Substitutions in a nanobody against a GST N-terminal domain-containing protein

The target is a GST N-terminal domain-containing protein from Pancrustacea.

Target sequence: MPIDLYQLTGSPPCRAVLLTAAALEVDLNLKKVDLATGEHLKPEFIKMNPQHTIPTLDDGGFYLYESRAIMTYLANQYGKKDSLYPKDPKKRALVDQRLFFDLGTLYKSYSDYYVNYP

Starting nanobody, numbered sequentially along the chain: DVQLQESGGGSVQAGGSLTLSCTASGLDYRTHMMGWYRQAPGKERELIATILSGRFKGYKDSVQGRFIITRDNTGDNTKSTVTLQMNRLKPEDTAVYYCNTDNLLTGEETWGQGTRVTVSS

A model of the two together, with the target as the first chain:
């Protein structure tokens, strides 16, 4: 069953998800979204993600957005070992600290209300 | 720095097949996404197929089912060959085809020089 990822490689949050999936060896079906033509605003996309943001994941009808949530979901659900998202609480806390610091800064820049205004 | 060399372009009659090849070096197979773009006369360059490692593939709808992208690094993660098998070619597929790499860690792109594909009716 393919996992669809709606994305653009020009978007740092999307690149983070792509790198995570590659490291986990989780197969994704990549769907490019053209933000300039408003593909993220079409009814079909909004059904999956009411915030109309990328990246957006569709795992067999389970829709998920927020790159950090997608990355931890893929690690938890499909990771064959915990090296990227360890179960040891202290090691996991350091990974979480990194996720919230690095991607949070990038996410705020990207979500400068540009993507959220139709 | 990433080095790209494209090959395989040429002329073919409608319904025919062509295989494009792009040999890359100076990359990391696991973090450099590769793809094929095309630019028809008077049109914008468009992404038609993309691949990350040997597993993660995407296609533009107009080529889905006719074009097949594959990627092989033959055990050396700093080198990669990406192949685009183009089947059931149509005159609308006439374009210059470009190989591209995208370093997912940095966002840096590298482009090939392009290889011309002409499909005559």
């Amino acid at each position: 069953m393919p996992i669809d990822l709606y994305q653009l490689t020009g978007s740092p949050p999307c690149r983070a998800v792509l790198l995570t999936a590659a490291a986990l060896e989780v197969d994704l079906n990549l769907k490019k979204v053209d933000l300039a033509t408003g593909e993220h605003l079409k009814p079909e996309f909004i059904k999956m993600n009411p915030q109309h943001t990328i990246p957006t994941l569709d795992d067999g009808g389970f829709y998920l957005y927020e790159s950090r949530a997608i990355m931890t979901y893929l690690a938890n659900q499909y990771g064959k070992k915990d090296s990227l998202y360890p179960k040891d609480p202290k090691k996991r806390a350091l990974v979480d600290q990194r996720l919230f610091f690095d991607l949070g800064t990038l996410y705020k820049s990207y979500s400068d209300y540009y993507v959220n205004y139709p | 720095d990433v080095q790209l060399q494209e090959s395989g372009g040429g002329s073919v009659q409608a319904g025919g097949s062509l295989t494009l090849s792009c040999t890359a070096s100076g990359l990391d197979y696991r973090t450099h996404m590769m793809g094929w773009y095309r630019q028809a006369p008077g049109k914008e360059r468009e992404l038609i197929a993309t691949i990350l490692s040997g597993r993660f593939k995407g296609y533009k709808d107009s080529v889905q089912g006719r074009f097949i992208i594959t990627r092989d690094n033959t055990g050396d993660n700093t080198k990669s060959t990406v192949t685009l098998q183009m089947n059931r070619l149509k005159p609308e597929d006439t374009a210059v085809y470009y190989c591209n790499t995208d370093n997912l860690l940095t966002g840096e792109e590298t482009w090939g020089q392009g290889t011309r594909v002409t499909v005559s009716s």

All structures and binding effects here were computed rather than measured.

1. The first mutant changed threonine 31 to valine, leucine 52 to tyrosine, aspartate 102 to asparagine and glycine 107 to tyrosine. Its predicted engagement of the target waned. In the starting design, Thr31 and Leu52 rested against target Leu19 and Leu18, and Asp102 hydrogen-bonded to target Thr9. The mutant could not be placed reliably, leaving the cause unclear.

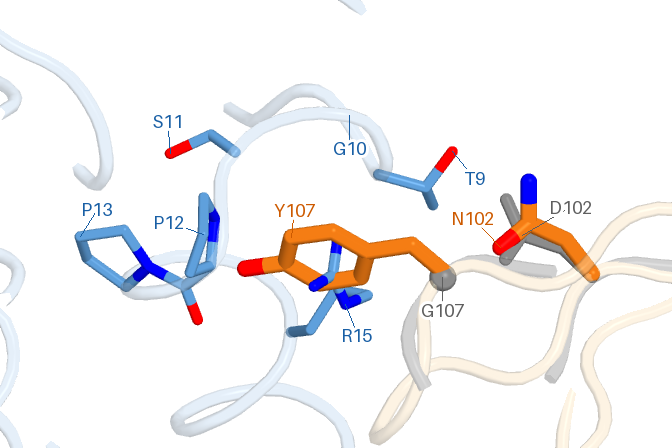
Glycine 107 to tyrosine and aspartate 102 to asparagine, overlaid on the earlier pose near target Thr9 and Arg15, with old side chains gray, new ones orange and target residues blue. In every panel, a dashed line is a polar contact in that particular model; a bond that most other predictions lack is treated as absent in the text.

2. With leucine 52 to isoleucine, arginine 55 to glycine, leucine 104 to arginine and leucine 105 to phenylalanine, predicted recognition was poorer. No dependable pose emerged. Arg55 in CDR2 had formed salt bridges with target Glu25 and Asp27, which glycine cannot do. Leu104 in CDR3 had lain against target Thr9, Arg15, Leu18 and Leu19, where arginine would probably meet like charge and an unsuitably greasy surface.

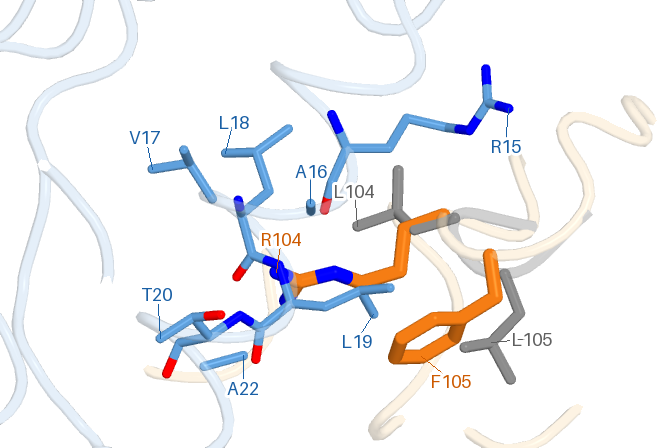
Leucine 104 to arginine and leucine 105 to phenylalanine, overlaid on the earlier pose near target Arg15, Leu18 and Leu19.

3. The sequence containing phenylalanine 56 to tyrosine and leucine 105 to aspartate was predicted to bind more loosely. Phe56 had covered a largely nonpolar target patch including Ala21, Ala22 and Leu30, while Leu105 met target Leu19. An added hydroxyl or carboxylate might be costly to bury there, though the new pose was too uncertain to tell.

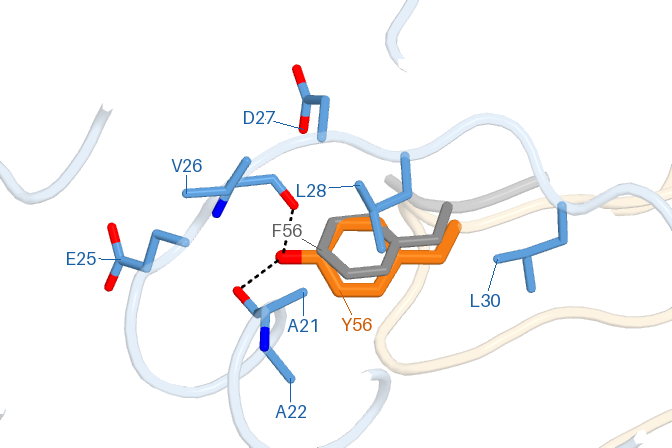
Phenylalanine 56 to tyrosine, with target Ala21, Ala22 and Leu30.

4. Modeling suggested that leucine 104 to glutamate with threonine 106 to tryptophan loosened binding relative to the incumbent, still the starting design. No convincing complex formed. Despite the nearby target Arg15, glutamate was probably a poor substitute against target Leu18 and Leu19. Tryptophan also added bulk where Thr106 had only grazed that arginine.

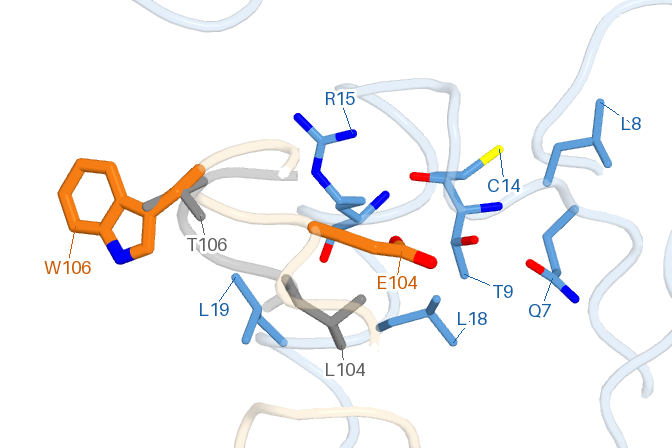
Leucine 104 to glutamate and threonine 106 to tryptophan, overlaid on the earlier pose near target Arg15, Leu18 and Leu19.

5. With methionine 33 to leucine and lysine 57 to phenylalanine, predicted engagement intensified, and this mutant became the incumbent. In CDR1, Leu33 kept only target Leu30 from methionine's contacts with Thr9, Leu18 and Leu30. The backbone hydrogen bond from position 57 moved from target Leu30 to Leu28. Binder Asp61 gained a salt bridge with target Lys31, while binder Leu105 left target Leu19. This mixed exchange did not clearly explain the gain.

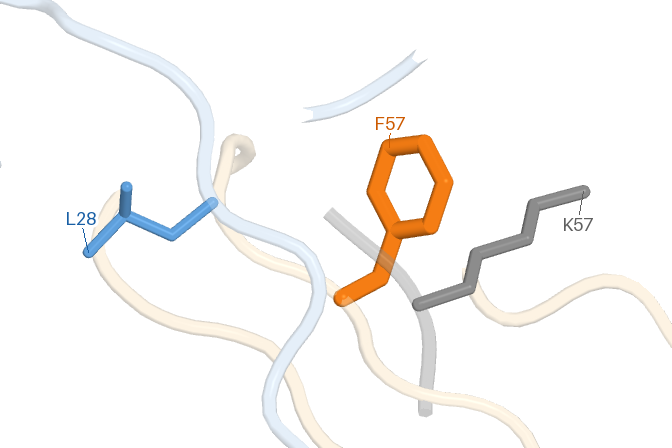
Lysine 57 to phenylalanine, with target Leu28.

6. In the mutant with glycine 58 to methionine and threonine 106 to isoleucine, predicted recognition was much poorer. Both original residues had only skimmed the target, Gly58 at Asn29 and Leu30, and Thr106 at Arg15. With no trustworthy pose, one guess was that methionine crowded the target strand bonded to neighboring binder Phe57.

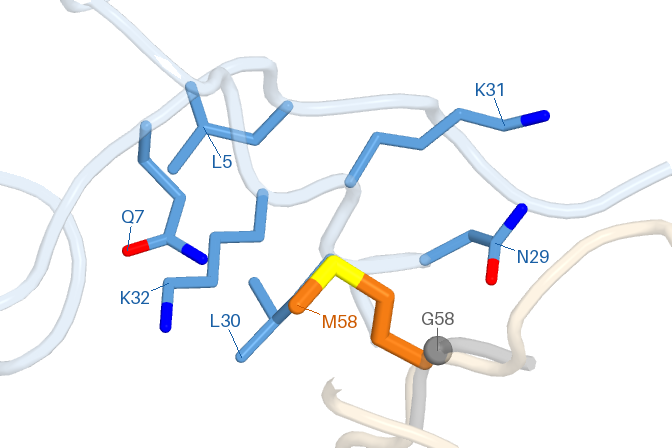
Glycine 58 to methionine, overlaid on the earlier pose near target Asn29 and Leu30.

7. The sequence containing serine 53 to methionine and arginine 55 to tyrosine was predicted to bind far more loosely. Its position on the target was unresolved. Tyrosine could not replace the salt bridges from Arg55 to target Glu25 and Asp27, and methionine may have been too long where Ser53 had brushed target Ala22.

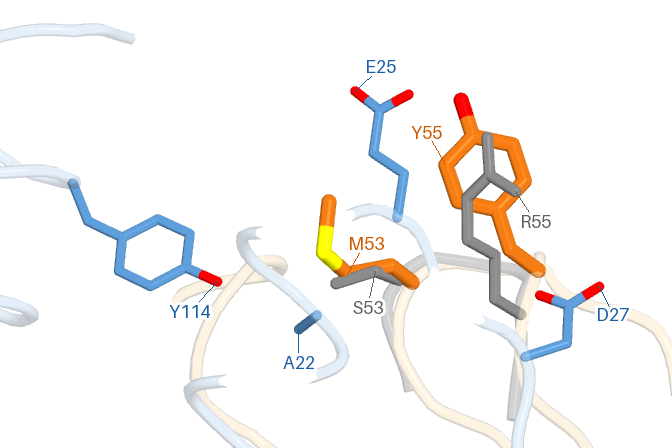
Arginine 55 to tyrosine and serine 53 to methionine, overlaid on the earlier pose near target Ala22, Glu25 and Asp27.

8. Modeling suggested that threonine 31 to arginine, leucine 33 to tyrosine, phenylalanine 56 to glutamine and glycine 58 to arginine together loosened binding greatly. Thr31, Leu33 and Phe56 had touched target Leu19, Leu30 and the Ala21/Ala22 patch, respectively. More polar groups probably suited these surfaces badly, but without a credible pose no single substitution could be blamed.

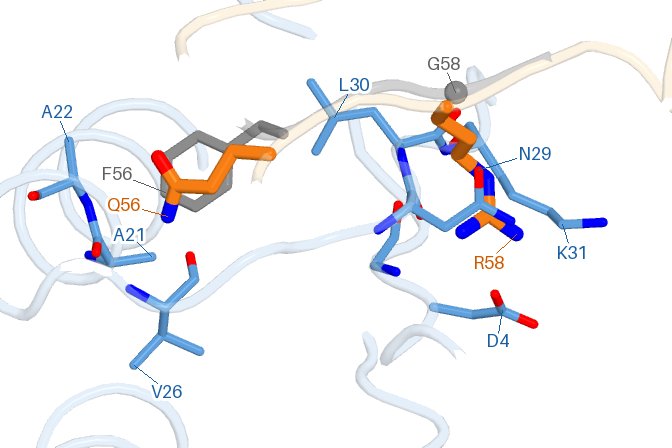
Phenylalanine 56 to glutamine and glycine 58 to arginine, overlaid on the earlier pose near target Ala21, Ala22 and Asn29.

9. With leucine 104 to phenylalanine and leucine 105 to isoleucine, predicted engagement waned sharply. Leu104 had fitted against the target helix carrying Arg15, Leu18 and Leu19, and Leu105 now touched target Ser111. Both replacements were hydrophobic, yet no reliable pose remained, suggesting that shape mattered too.

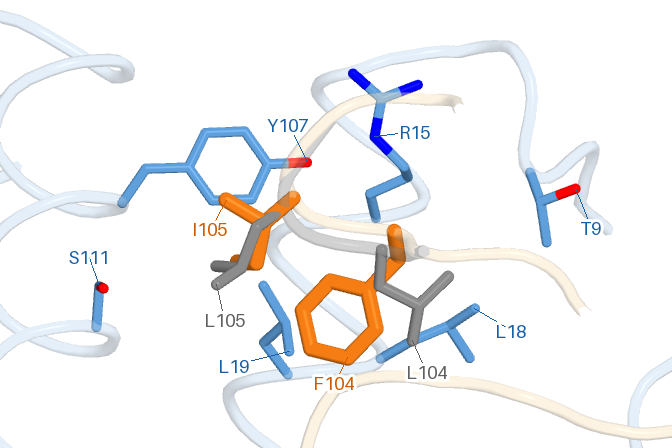
Leucine 104 to phenylalanine and leucine 105 to isoleucine, overlaid on the earlier pose near target Leu18, Leu19 and Ser111.

10. In the mutant with phenylalanine 56 to leucine and leucine 105 to arginine, predicted recognition was much better, and both substitutions were carried forward. Leu56 kept target Ala21, Ala22 and Leu28, left Asp27, and reached Leu18 and Leu30. Arg105 only grazed target Leu19. Binder Leu33, Thr50 and Leu52 gained contact with target Thr9, Leu30 and Leu18, respectively, although the Asp61 salt bridge and the Asp102 hydrogen bond disappeared. The smaller side chain at 56 may have let CDR2 settle closer.

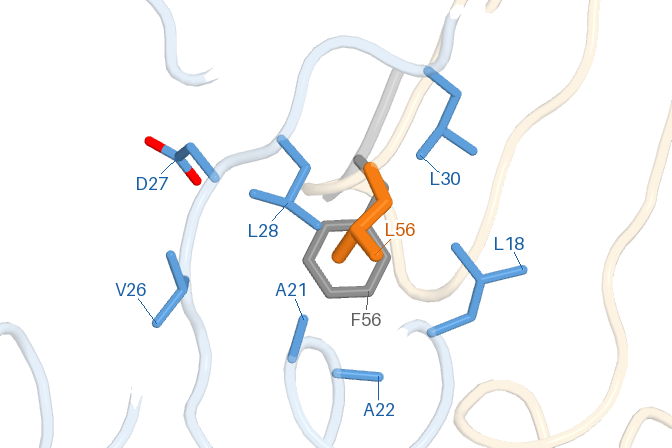
Phenylalanine 56 to leucine, with target Leu18, Ala21, Ala22, Leu28 and Leu30.

11. The sequence containing leucine 56 to lysine, phenylalanine 57 to glycine, leucine 104 to isoleucine and arginine 105 to tryptophan was predicted to bind far more loosely. It found no well-defined pose. Lysine brought charge to the nonpolar patch, glycine may have slackened the backbone paired with target Leu28 and Leu30, and isoleucine reshaped the side chain facing target Leu18 and Leu19.

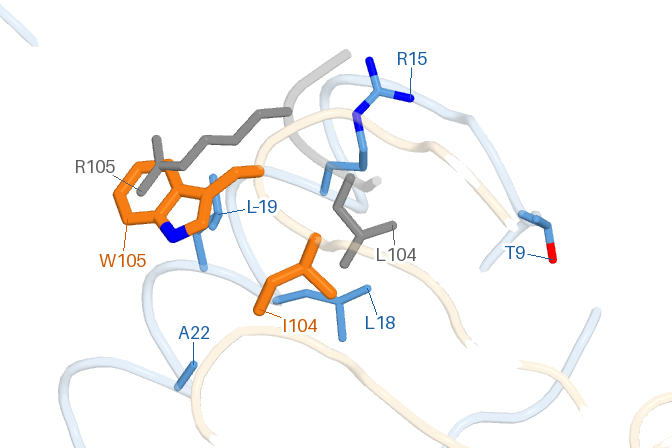
Leucine 104 to isoleucine and arginine 105 to tryptophan, with target Arg15, Leu18 and Leu19.

12. The modeled complex suggested that arginine 30 to asparagine with leucine 56 to phenylalanine loosened binding greatly. Position 30 barely met the target either way. Phe56 lost target Leu18 and Leu30 and shifted toward Val26 and Asp27. The contacts that binder Leu33, Thr50 and Leu52 had gained in mutant 10 vanished, while Asp102 recovered its hydrogen bond. This reversal supported a preference for leucine at 56, though the second substitution prevented a clean test.

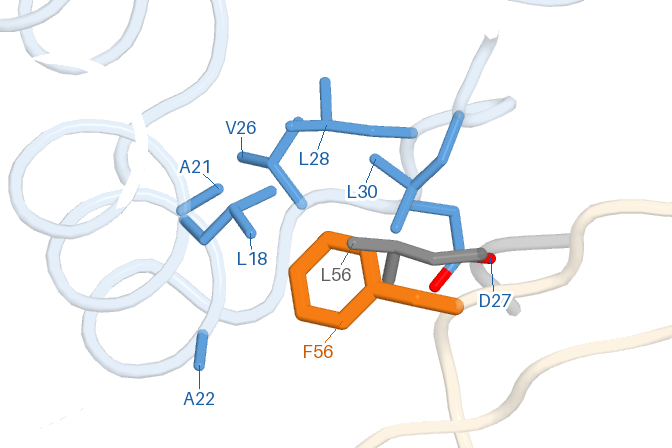
Leucine 56 to phenylalanine, with target Leu18, Val26, Asp27 and Leu30.

13. With leucine 56 to tyrosine and asparagine 103 to aspartate, predicted engagement fell steeply. No secure pose was found. Asn103 had bonded to target Arg15 through a backbone hydrogen bond, which aspartate could in principle retain. The likelier problem was a large, hydroxyl-bearing ring in the nonpolar patch that Leu56 had filled.

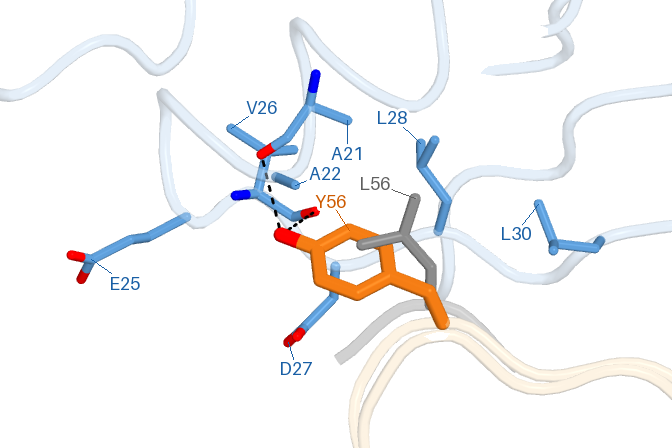
Leucine 56 to tyrosine, with target Ala21, Ala22, Leu28 and Leu30.

14. In the mutant with threonine 50 to tyrosine and phenylalanine 57 to lysine, predicted recognition was better, making it the incumbent. Tyr50 in CDR2 kept threonine's contact with target Leu30, and its longer side chain also reached Thr9 and hydrogen-bonded to Gln7. The restored Lys57 made the same backbone bonds to target Leu28 and Leu30 as phenylalanine, so that pairing apparently accepted either side chain.

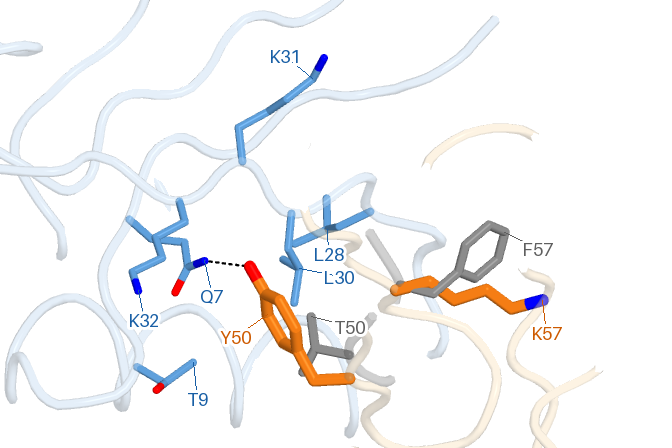
Threonine 50 to tyrosine and phenylalanine 57 to lysine, with target Gln7, Thr9, Leu28 and Leu30.

15. The sequence containing leucine 33 to methionine, tyrosine 50 to threonine, arginine 55 to glycine and arginine 105 to leucine was predicted to bind far more loosely. It could not be positioned with confidence. Threonine gave up the group that bonded to target Gln7. Glycine removed a side chain that had lain along target Glu25, Val26 and Asp27 and paired with the charge of Asp27.

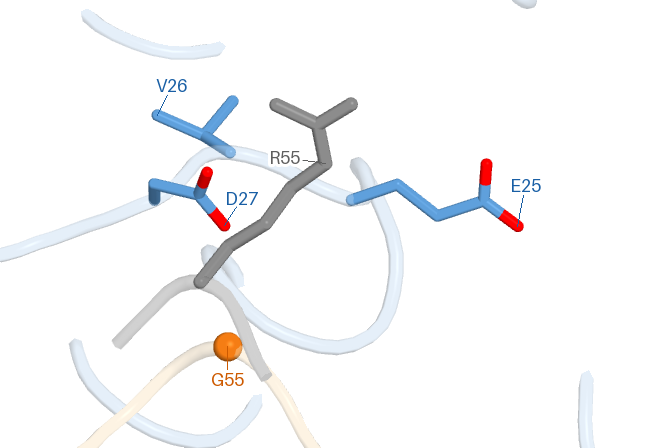
Arginine 55 to glycine, with target Glu25, Val26 and Asp27.

16. The modeled complex suggested that leucine 33 to methionine with tyrosine 50 to threonine left binding about the same, so the incumbent stayed. Thr50 lost target Gln7 and Thr9, but Met33 added target Leu18 and binder Leu104 regained target Thr9. Binder Asp102 traded a salt bridge with target Arg15 for a hydrogen bond to Thr9. The drop in mutant 15 therefore required the changes at 55 or 105, with the well-connected Arg55 the stronger suspect.

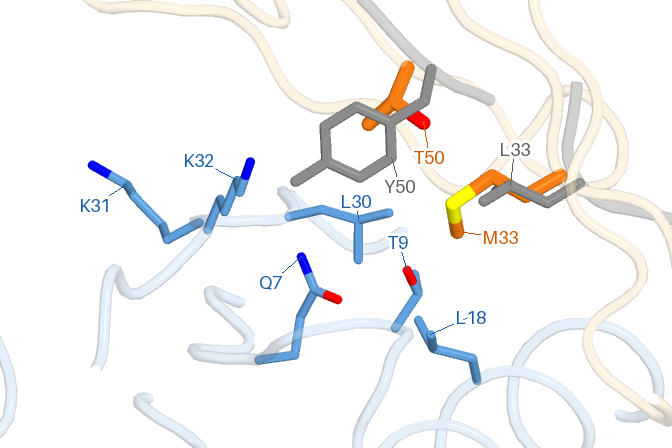
Tyrosine 50 to threonine and leucine 33 to methionine, with target Gln7, Thr9, Leu18 and Leu30.

17. With leucine 33 to methionine, serine 53 to threonine, leucine 56 to isoleucine and asparagine 103 to aspartate, predicted engagement intensified, and all four were kept. Thr53 pressed on target Ala22, which serine had only brushed, plausibly through its extra methyl group. Ile56 held leucine's contacts except target Leu18, and Met33 touched the target only lightly. Asp103 retained the backbone bond to target Arg15, and its charge may have suited that neighborhood. Their separate contributions were unresolved.

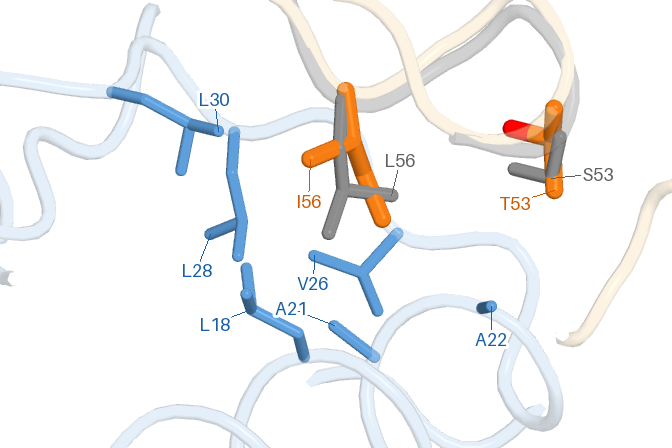
Leucine 56 to isoleucine and serine 53 to threonine, with target Ala21, Ala22, Leu28 and Leu30.

Mutant 17 was the best design overall, with a confidently modeled interface and predicted binding far better than at the start. It differed from the starting nanobody by Met33 and Lys57 having been exchanged and restored, and by five lasting substitutions: Tyr50, Thr53, Ile56, Asp103 and Arg105.

Final sequence: DVQLQESGGGSVQAGGSLTLSCTASGLDYRTHMMGWYRQAPGKERELIAYILTGRIKGYKDSVQGRFIITRDNTGDNTKSTVTLQMNRLKPEDTAVYYCNTDDLRTGEETWGQGTRVTVSS

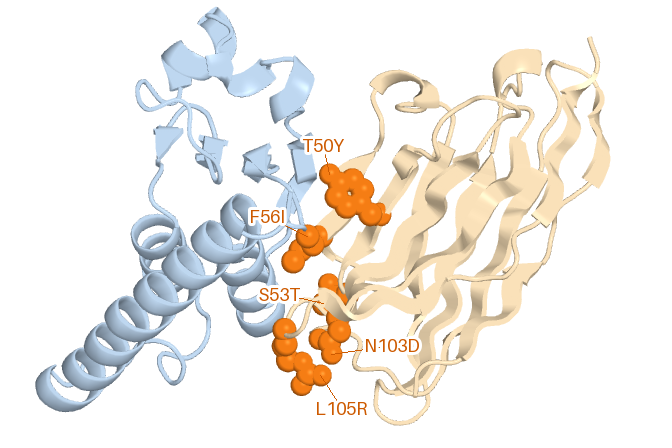
The final complex, with the target pale blue, the binder pale orange and side chains differing from the start as orange spheres.

The predictions favored a binder that covered the target's nonpolar surface with closely fitting side chains. That meant leucine or isoleucine at 56 against target Ala21, Ala22, Leu28 and Leu30, leucine at 52 against target Leu18, threonine at 53 against target Ala22, and leucine at 104 against target Arg15, Leu18 and Leu19. Around this core they favored complementary charge, with binder Arg55 at target Asp27, Arg30 at target Glu25 and Asp102 at target Arg15. Backbone bonds from binder positions 55 and 57 held the target's Leu28 to Leu30 strand. Tyr50 reached target Gln7, although threonine served about as well alongside Met33.

The predictions argued against aromatic or polar residues at 56, large residues at 58, and replacing Arg55 or Leu104. Each of those substitutions came with others, so these warnings remained inferences.